# Side-chain chemistry at a nanobody–phosphatase interface

A protein surface that mixes exposed backbone, small nonpolar patches and carboxylates poses a compound problem: a binder must bury the nonpolar groups while supplying partners for the polar ones. The site considered here, formed by a helix and nearby loops, is such a surface. It belongs to a low molecular weight phosphotyrosine protein phosphatase from Dikarya, and the binder is a nanobody (VHH). All structures here are models, and every verdict on binding comes from computation rather than experiment.

Target sequence: MSLKISVLFVCLGNICRSPMAEAVFRDEVQKAGVSDHFDIIDSCGTGAWHVGNLPDPRTVDVLTANGIYTEHLARKLKLTDFKKFDYVFAMDRSNLQNIKRVCPSDAKTQVALFGDYGSTGVSKIVEDPYYGGDDGFQLCYEQLVDFSRNFIQKVVR

Starting nanobody: QVQLQESGGGTVQPGGSLKLSCSAAPERRIYAYAMGWFRQAPGQEREFVAGISQLGRKTYYADSVKGRFTISRDNAMNAVYLQMNSVKAEDTAVYYCAATRSGIGLEKEENYAYWGQGTQVTVSS

Here is the predicted structure of the unmutated complex.
Amino acid sequence: MSLKISVLFVCLGNICRSPMAEAVFRDEVQKAGVSDHFDIIDSCGTGAWHVGNLPDPRTVDVLTANGIYTEHLARKLKLTDFKKFDYVFAMDRSNLQNIKRVCPSDAKTQVALFGDYGSTGVSKIVEDPYYGGDDGFQLCYEQLVDFSRNFIQKVVR
Amino acid sequence: QVQLQESGGGTVQPGGSLKLSCSAAPERRIYAYAMGWFRQAPGQEREFVAGISQLGRKTYYADSVKGRFTISRDNAMNAVYLQMNSVKAEDTAVYYCAATRSGIGLEKEENYAYWGQGTQVTVSS
């Protein structure tokens, strides 16, 4: 009986970065042919401002340009997430601090920056692209592909 | 910043069929939105007709049109459709296409930020 891995991606609003991370990671798992090693792949936010909303159109645009689709609806991080997920990945350090503040002391969950899996020369921080131009969303996509591939290689083999 | 354009309106006999289309310019990505159709008859409040999720996996209908109308979308064509079958005199109205970023409450007019100008459907013998 092989253990399956569950992964949760977390940013502030769950409309820009973490829905992109979820969708990219799911796509990379499928491309690598290792879907049977993973159980739950999901995303959420540390804030509740956008709960119930679709991802930002700019996130959808970048994903669609790469043949990736999602109908994720924004939701807030819950205490039960620390029972369901083996990995809880922050997009930036503020996300990381907010996750750690609510993580139960007895949780077995690994809480870290997703960028800790980044290649040399790739920034570990997925910056919030909300107030920037479209370039920020493309940069997030590229970082998330890199992090996803490296994480999969490490935990599957 | 989505500019919607309805088309396909016209006159149809009772029991007949008509297909409405809603589109935007190619650079205006309606595939990032959930979509709805609303209608307004003379002297009446605007009412919900049908709604569709972003990828088209969920659809919603007003009771008055269930089984007769079908909402669909073609994201490659950047378009949403309303197939109207078995039309009745009561279906005579201006039909509006609308877009929302909300994934819930597609029947609620207040959730829609972007609206088309409307297209007239007239059911007469």

Residues are numbered sequentially along each chain, not by an antibody convention. At the start, the nanobody's CDR1 (R29, Y31, A32, Y33) lies against target helix residues P57, V60, D61 and T64. CDR2 (S53, Q54, L55) meets target L54, Y69 and E71, while CDR3 (R101, G103) pairs with the backbone of target L54 and G52. Every mutation is in the nanobody, and each variant is compared with its parent, the best design up to that point.

## CDR3 and CDR1 against the loop and helix

Changing G to S at position 103 is predicted to diminish binding sharply. The parent's CDR3 glycine forms a backbone hydrogen bond with target G52, whereas the variant cannot be placed on the target with confidence. Glycine may permit a backbone shape that other residues adopt less easily.

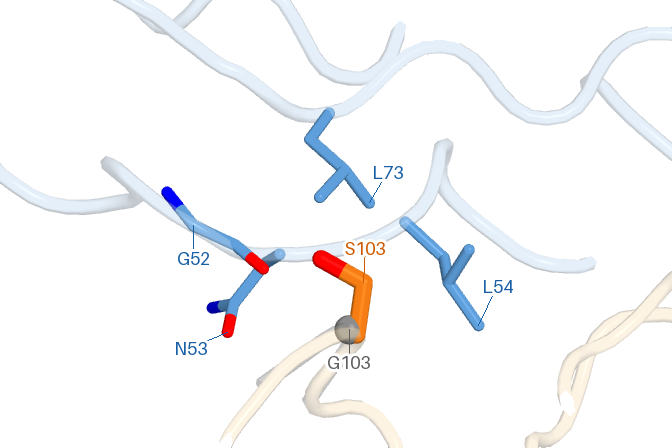
The G to S mutation at position 103, laid onto the parent's pose near target G52, N53 and L54, with the old side chain gray, the new one orange and target residues blue. Here and below, any dashes link polar atoms that lie close in one sampled model; a bond that most other predictions lack is treated as absent in the text.

With R to N at position 101, predicted binding is essentially unchanged. Both residues make the same backbone-to-backbone hydrogen bond with target L54, a contact that needs no particular side chain. The parent is retained.

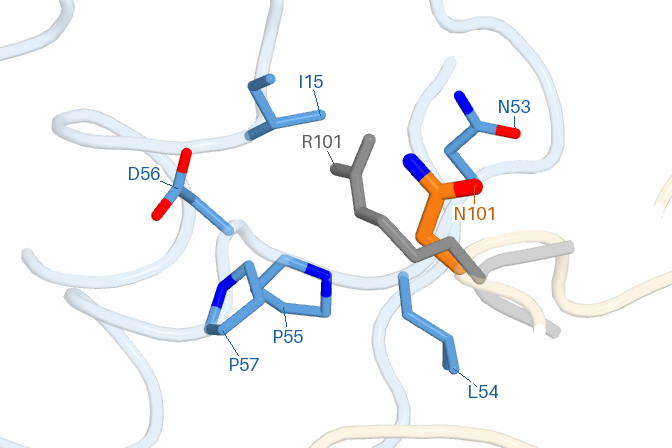
R to N at position 101, beside target L54, P55 and P57.

A to I at position 32 makes the modelled interface deteriorate severely. The CDR1 alanine rests against target P57 and V60, and isoleucine yields no reliable complex. Although the patch is nonpolar, it probably has room for little more than a methyl group.

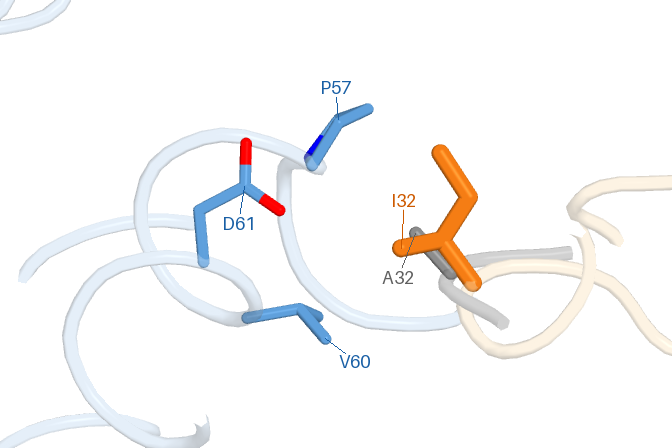
A to I at position 32, with target P57, V60 and D61.

## Around target E71 and L73

S to N at position 53 leaves predicted binding about where it was. Either CDR2 side chain donates a hydrogen bond to target E71. Nanobody Q54 gains a bond to the backbone of target T70 while nanobody L55 loses its backbone bond to E71, apparently an even exchange. Serine stays.

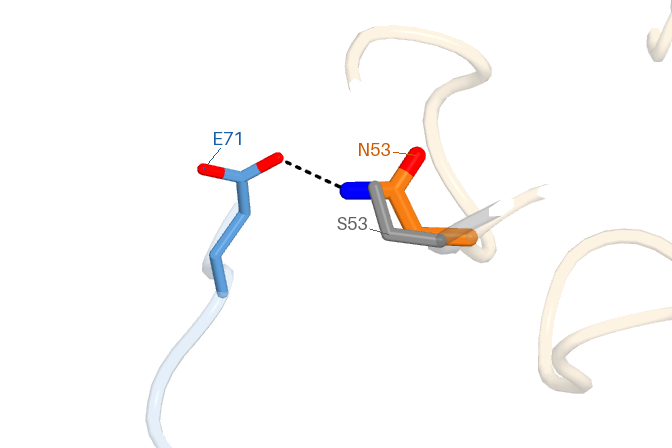
S to N at position 53, next to target E71.

Three CDR3 mutations come together: S to K at position 102, I to E at position 104 and A to Q at position 113. The modelled interface improves, and this variant becomes the parent. Nanobody E104 settles against target L73, which isoleucine only grazed, perhaps using its methylene groups. K102, like the serine before it, brushes the target loop around N53, and position 113 makes no lasting contact. Nanobody R29 also gains a salt bridge with target D134. No single mutation can be given the credit.

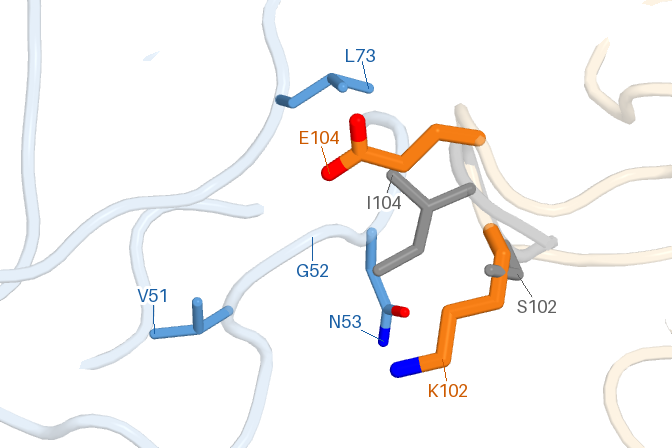
S to K at position 102 and I to E at position 104, with target V51, G52, N53 and L73.

After L to S at position 55, predicted binding is greatly reduced. Serine still touches target Y69 and E71, and a side-chain hydrogen bond to E71 replaces leucine's backbone bond. However, nanobody S53 and Q54 both lose their bonds to E71. Leucine's larger nonpolar surface plausibly covers the tyrosine better and steadies CDR2.

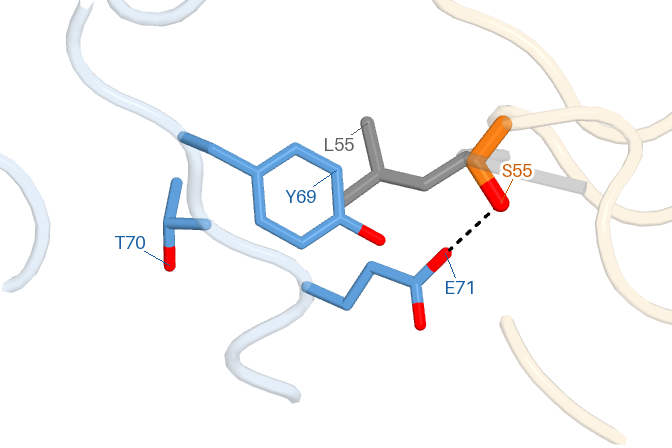
L to S at position 55, against target Y69, T70 and E71.

## The helix carboxylate and the adjoining loop

Combining R to S at position 29, A to G at position 34 and Q to Y at position 54 is predicted to diminish binding greatly. S29 gives up arginine's salt bridges with target D61 and D134, though nanobody R28 now pairs with D61. Position 34 remains marginal. Y54 still lies on target L54 and bonds to the T70 backbone, but CDR2 loses its hydrogen bonds to target E71, and nanobody Y33 leaves target P57. The damage cannot be assigned to one mutation.

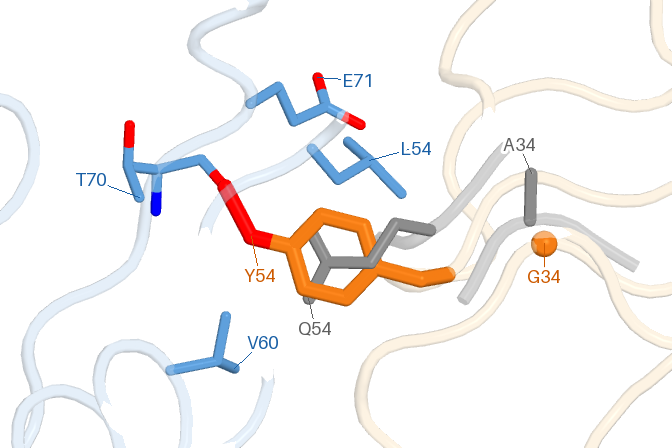
Q to Y at position 54 and A to G at position 34, with target L54, V60, T70 and E71.

The modelled interface deteriorates badly with R to W at position 101. In this parent, arginine adds side-chain hydrogen bonds to the backbone of target L54 and P55 alongside its main-chain bond. Tryptophan gives no dependable placement. Since asparagine was tolerated earlier, the bulk of the indole is a likelier cause than the lost charge.

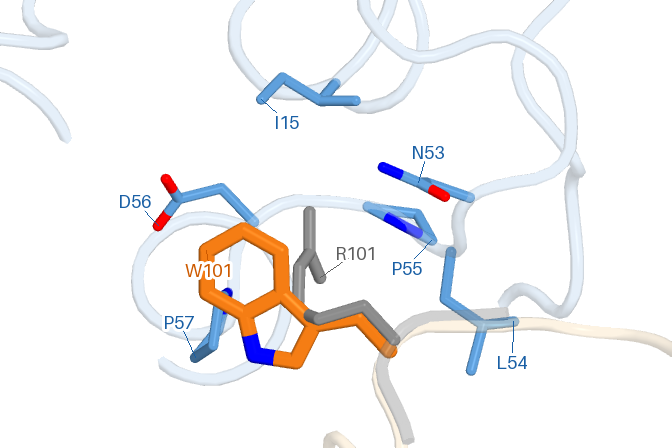
R to W at position 101, near target L54, P55, D56 and P57.

For R to N at position 29, predicted binding is reduced. Arginine lies against target P57 and D61 and forms salt bridges with D61 and D134, while the shorter, neutral asparagine holds no lasting contact. Nanobody Y31 gains contact with target T64, which seems insufficient compensation in this parent.

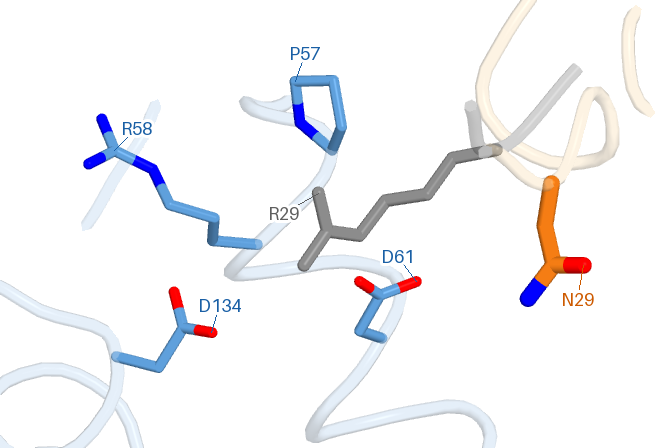
R to N at position 29, with target P57, D61 and D134.

## Contacts spread over the three CDRs

A variant carries Y to N at position 31, L to H at position 55 and G to M at position 103. Predicted binding is far weaker, and no convincing complex emerges. The parent's Y31 covers target V60 and hydrogen-bonds to D61, its L55 lies on target Y69 and E71, and its G103 pairs with target G52. All three CDRs are disturbed at once, so their contributions are inseparable.

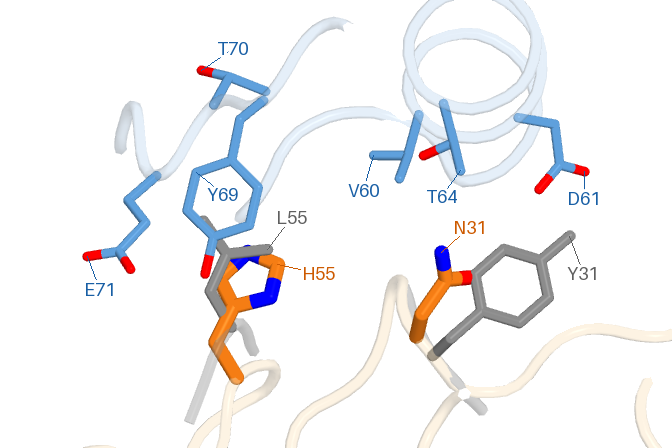
L to H at position 55 and Y to N at position 31, with target V60, D61, Y69 and E71.

On its own, G to N at position 103 is predicted to diminish binding. Asparagine trades the backbone bond with target G52 for contact with target L54 and a hydrogen bond to E71. Nanobody R57 gains a salt bridge with E71, but nanobody S53 and Q54 lose their bonds to it. The penalty is smaller than for serine, so size alone is not the explanation. Asparagine may better imitate glycine's backbone conformations.

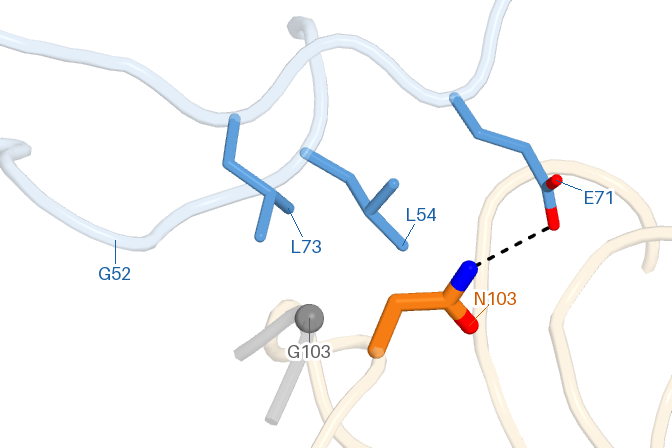
G to N at position 103, among target G52, L54, E71 and L73.

Y to F at position 31, L to V at position 55 and E to D at position 104 together make the modelled interface deteriorate sharply. The variant has no trustworthy placement. Each mutation is conservative, yet phenylalanine lacks the hydroxyl for bonding to target D61, valine has less reach toward target Y69, and aspartate has less toward target L73. Any of these could matter.

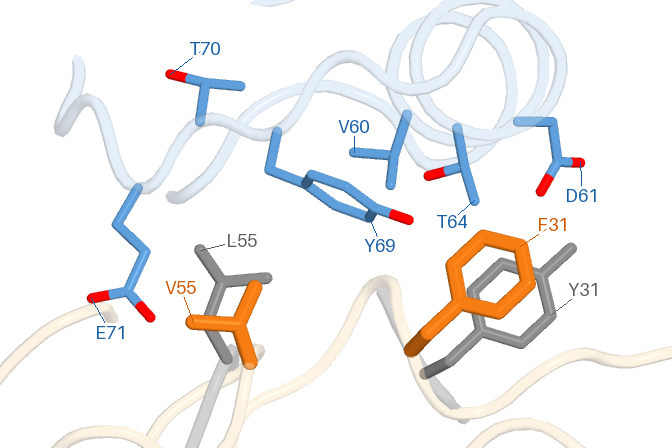
Y to F at position 31 and L to V at position 55, with target V60, D61, Y69 and E71.

With R to V at position 29, Y to I at position 33 and G to A at position 56, predicted binding is heavily reduced. The model again fails to settle on a complex. The mutations remove the charge paired with target D61 and D134, replace the ring on target P57, and add a methyl group close to target E71. Which is responsible remains unresolved.

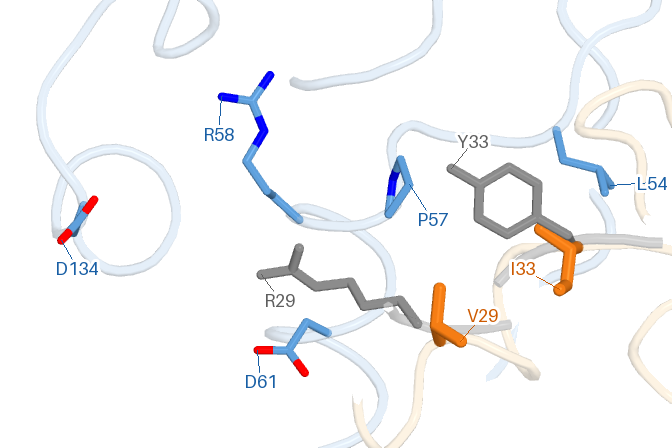
R to V at position 29 and Y to I at position 33, with target P57, D61 and D134.

## CDR2 position 54 and the loop-facing residues

Q to N at position 54 is predicted to boost binding, and the variant is carried forward as the parent. Asparagine keeps the contact with target L54 and bonds to the backbone of target T70, in place of glutamine's backbone bond to E71. Nanobody R57 forms a salt bridge with target E71 as nanobody S53 releases it. Nanobody Y31 gains target T64, while R29 largely withdraws from target D61 and D134. The shorter amide may seat CDR2 more comfortably, since a T70 bond also appeared in variants that brought no gain.

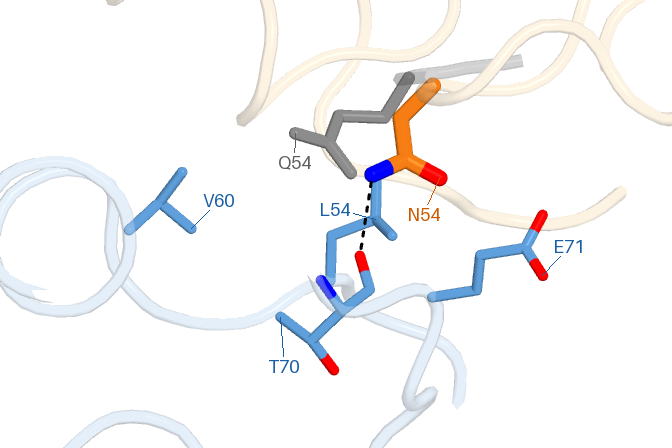
Q to N at position 54, with target L54, V60, T70 and E71.

When R to D at position 29, Y to V at position 31 and R to H at position 101 are combined, predicted binding is about the same, and the parent stays. D29 puts a like charge near target D61, but the arginine it replaces now hardly reaches that residue. V31 keeps target Y69 and loses T64. H101 preserves the main-chain bond with target L54 and the contact with P57, without arginine's extra hydrogen bonds. These positions appear tolerant in this parent, although opposing effects could cancel.

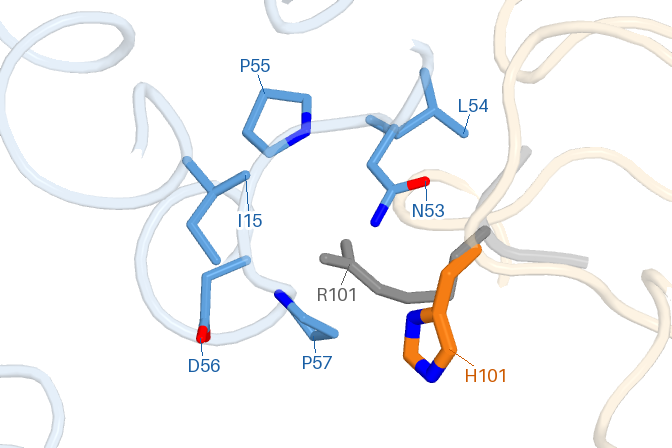
R to H at position 101, beside target L54, P55 and P57.

N to H at position 54 causes the modelled interface to deteriorate greatly. Histidine retains the contact with target L54 and the bond to the T70 backbone, and it also touches E71. These contacts do not explain the loss, though a rigid ring may fit less well than a small amide.

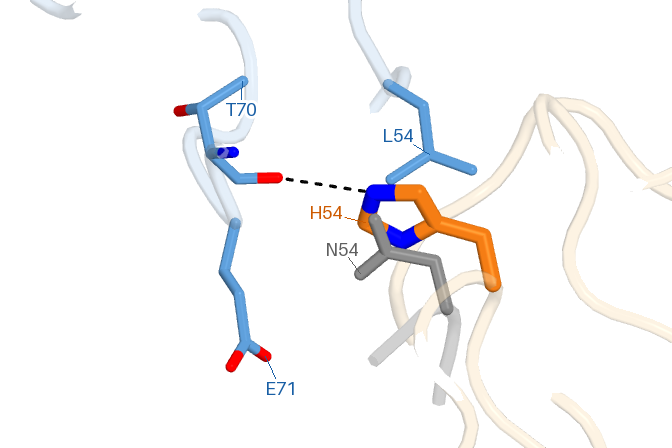
N to H at position 54, with target L54, T70 and E71.

Y to I at position 33, R to K at position 101 and K to D at position 102 jointly leave predicted binding much reduced. The parent's residues engage target P57, L54, P55 and N53, but the variant docks differently. Nanobody I33 meets target S123, K101 bonds to the backbone of target G118, S119 and K124, and D102 forms salt bridges with target R93 and K124. The reversed charge may favor this basic patch, but its effect is not isolated.

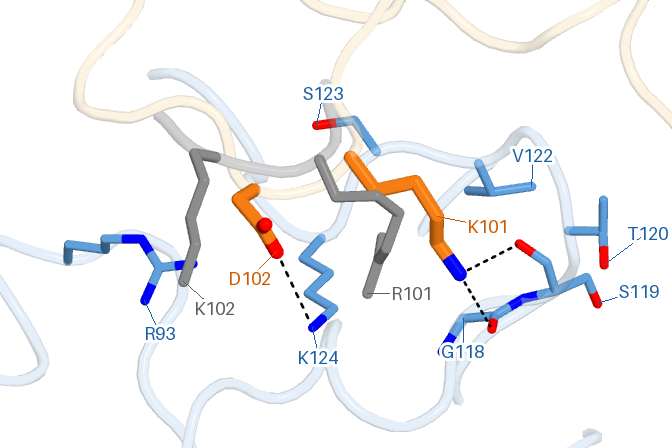
R to K at position 101 and K to D at position 102, with the parent laid onto the new pose near target R93, G118, S119 and K124.

## The assembled interface

The best design carries Q to N at position 54, S to K at position 102, I to E at position 104 and A to Q at position 113. Its predicted binding is greatly improved over the start, and the modelled interface is moderately confident.

Final nanobody: QVQLQESGGGTVQPGGSLKLSCSAAPERRIYAYAMGWFRQAPGQEREFVAGISNLGRKTYYADSVKGRFTISRDNAMNAVYLQMNSVKAEDTAVYYCAATRKGEGLEKEENYQYWGQGTQVTVSS

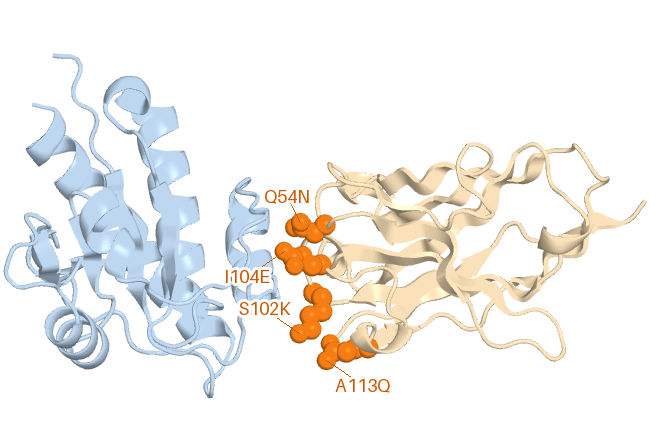
The whole final complex, with the target pale blue, the nanobody pale orange and side chains that differ from the start as orange spheres.

## What the target wants

The predictions favor a CDR3 that pairs with the target's loop backbone: glycine at position 103 opposite target G52, and a residue at 101 that keeps the main-chain bond to target L54. Arginine serves there, and asparagine is tolerated. Nanobody K102, bonded to target N53, and E104, against target L73, are supported only as part of a group with Q113.

In CDR2, the models prefer a short amide at position 54 for target L54 and T70, and leucine at 55 for target Y69 and E71, with nanobody R57 supplying E71's counter-charge. In CDR1, they favor alanine at 32 against target P57 and V60. The tyrosines at 31 and 33 cover target T64, Y69 and P57, but neither is tested alone. Arginine at 29 appears useful only while it reaches the target's aspartates.

The predictions argue against bulk at position 32, tryptophan at 101, histidine at 54, serine at 55 and replacement of the glycine at 103. They also caution against counting on new polar contacts that come at the expense of the existing fit.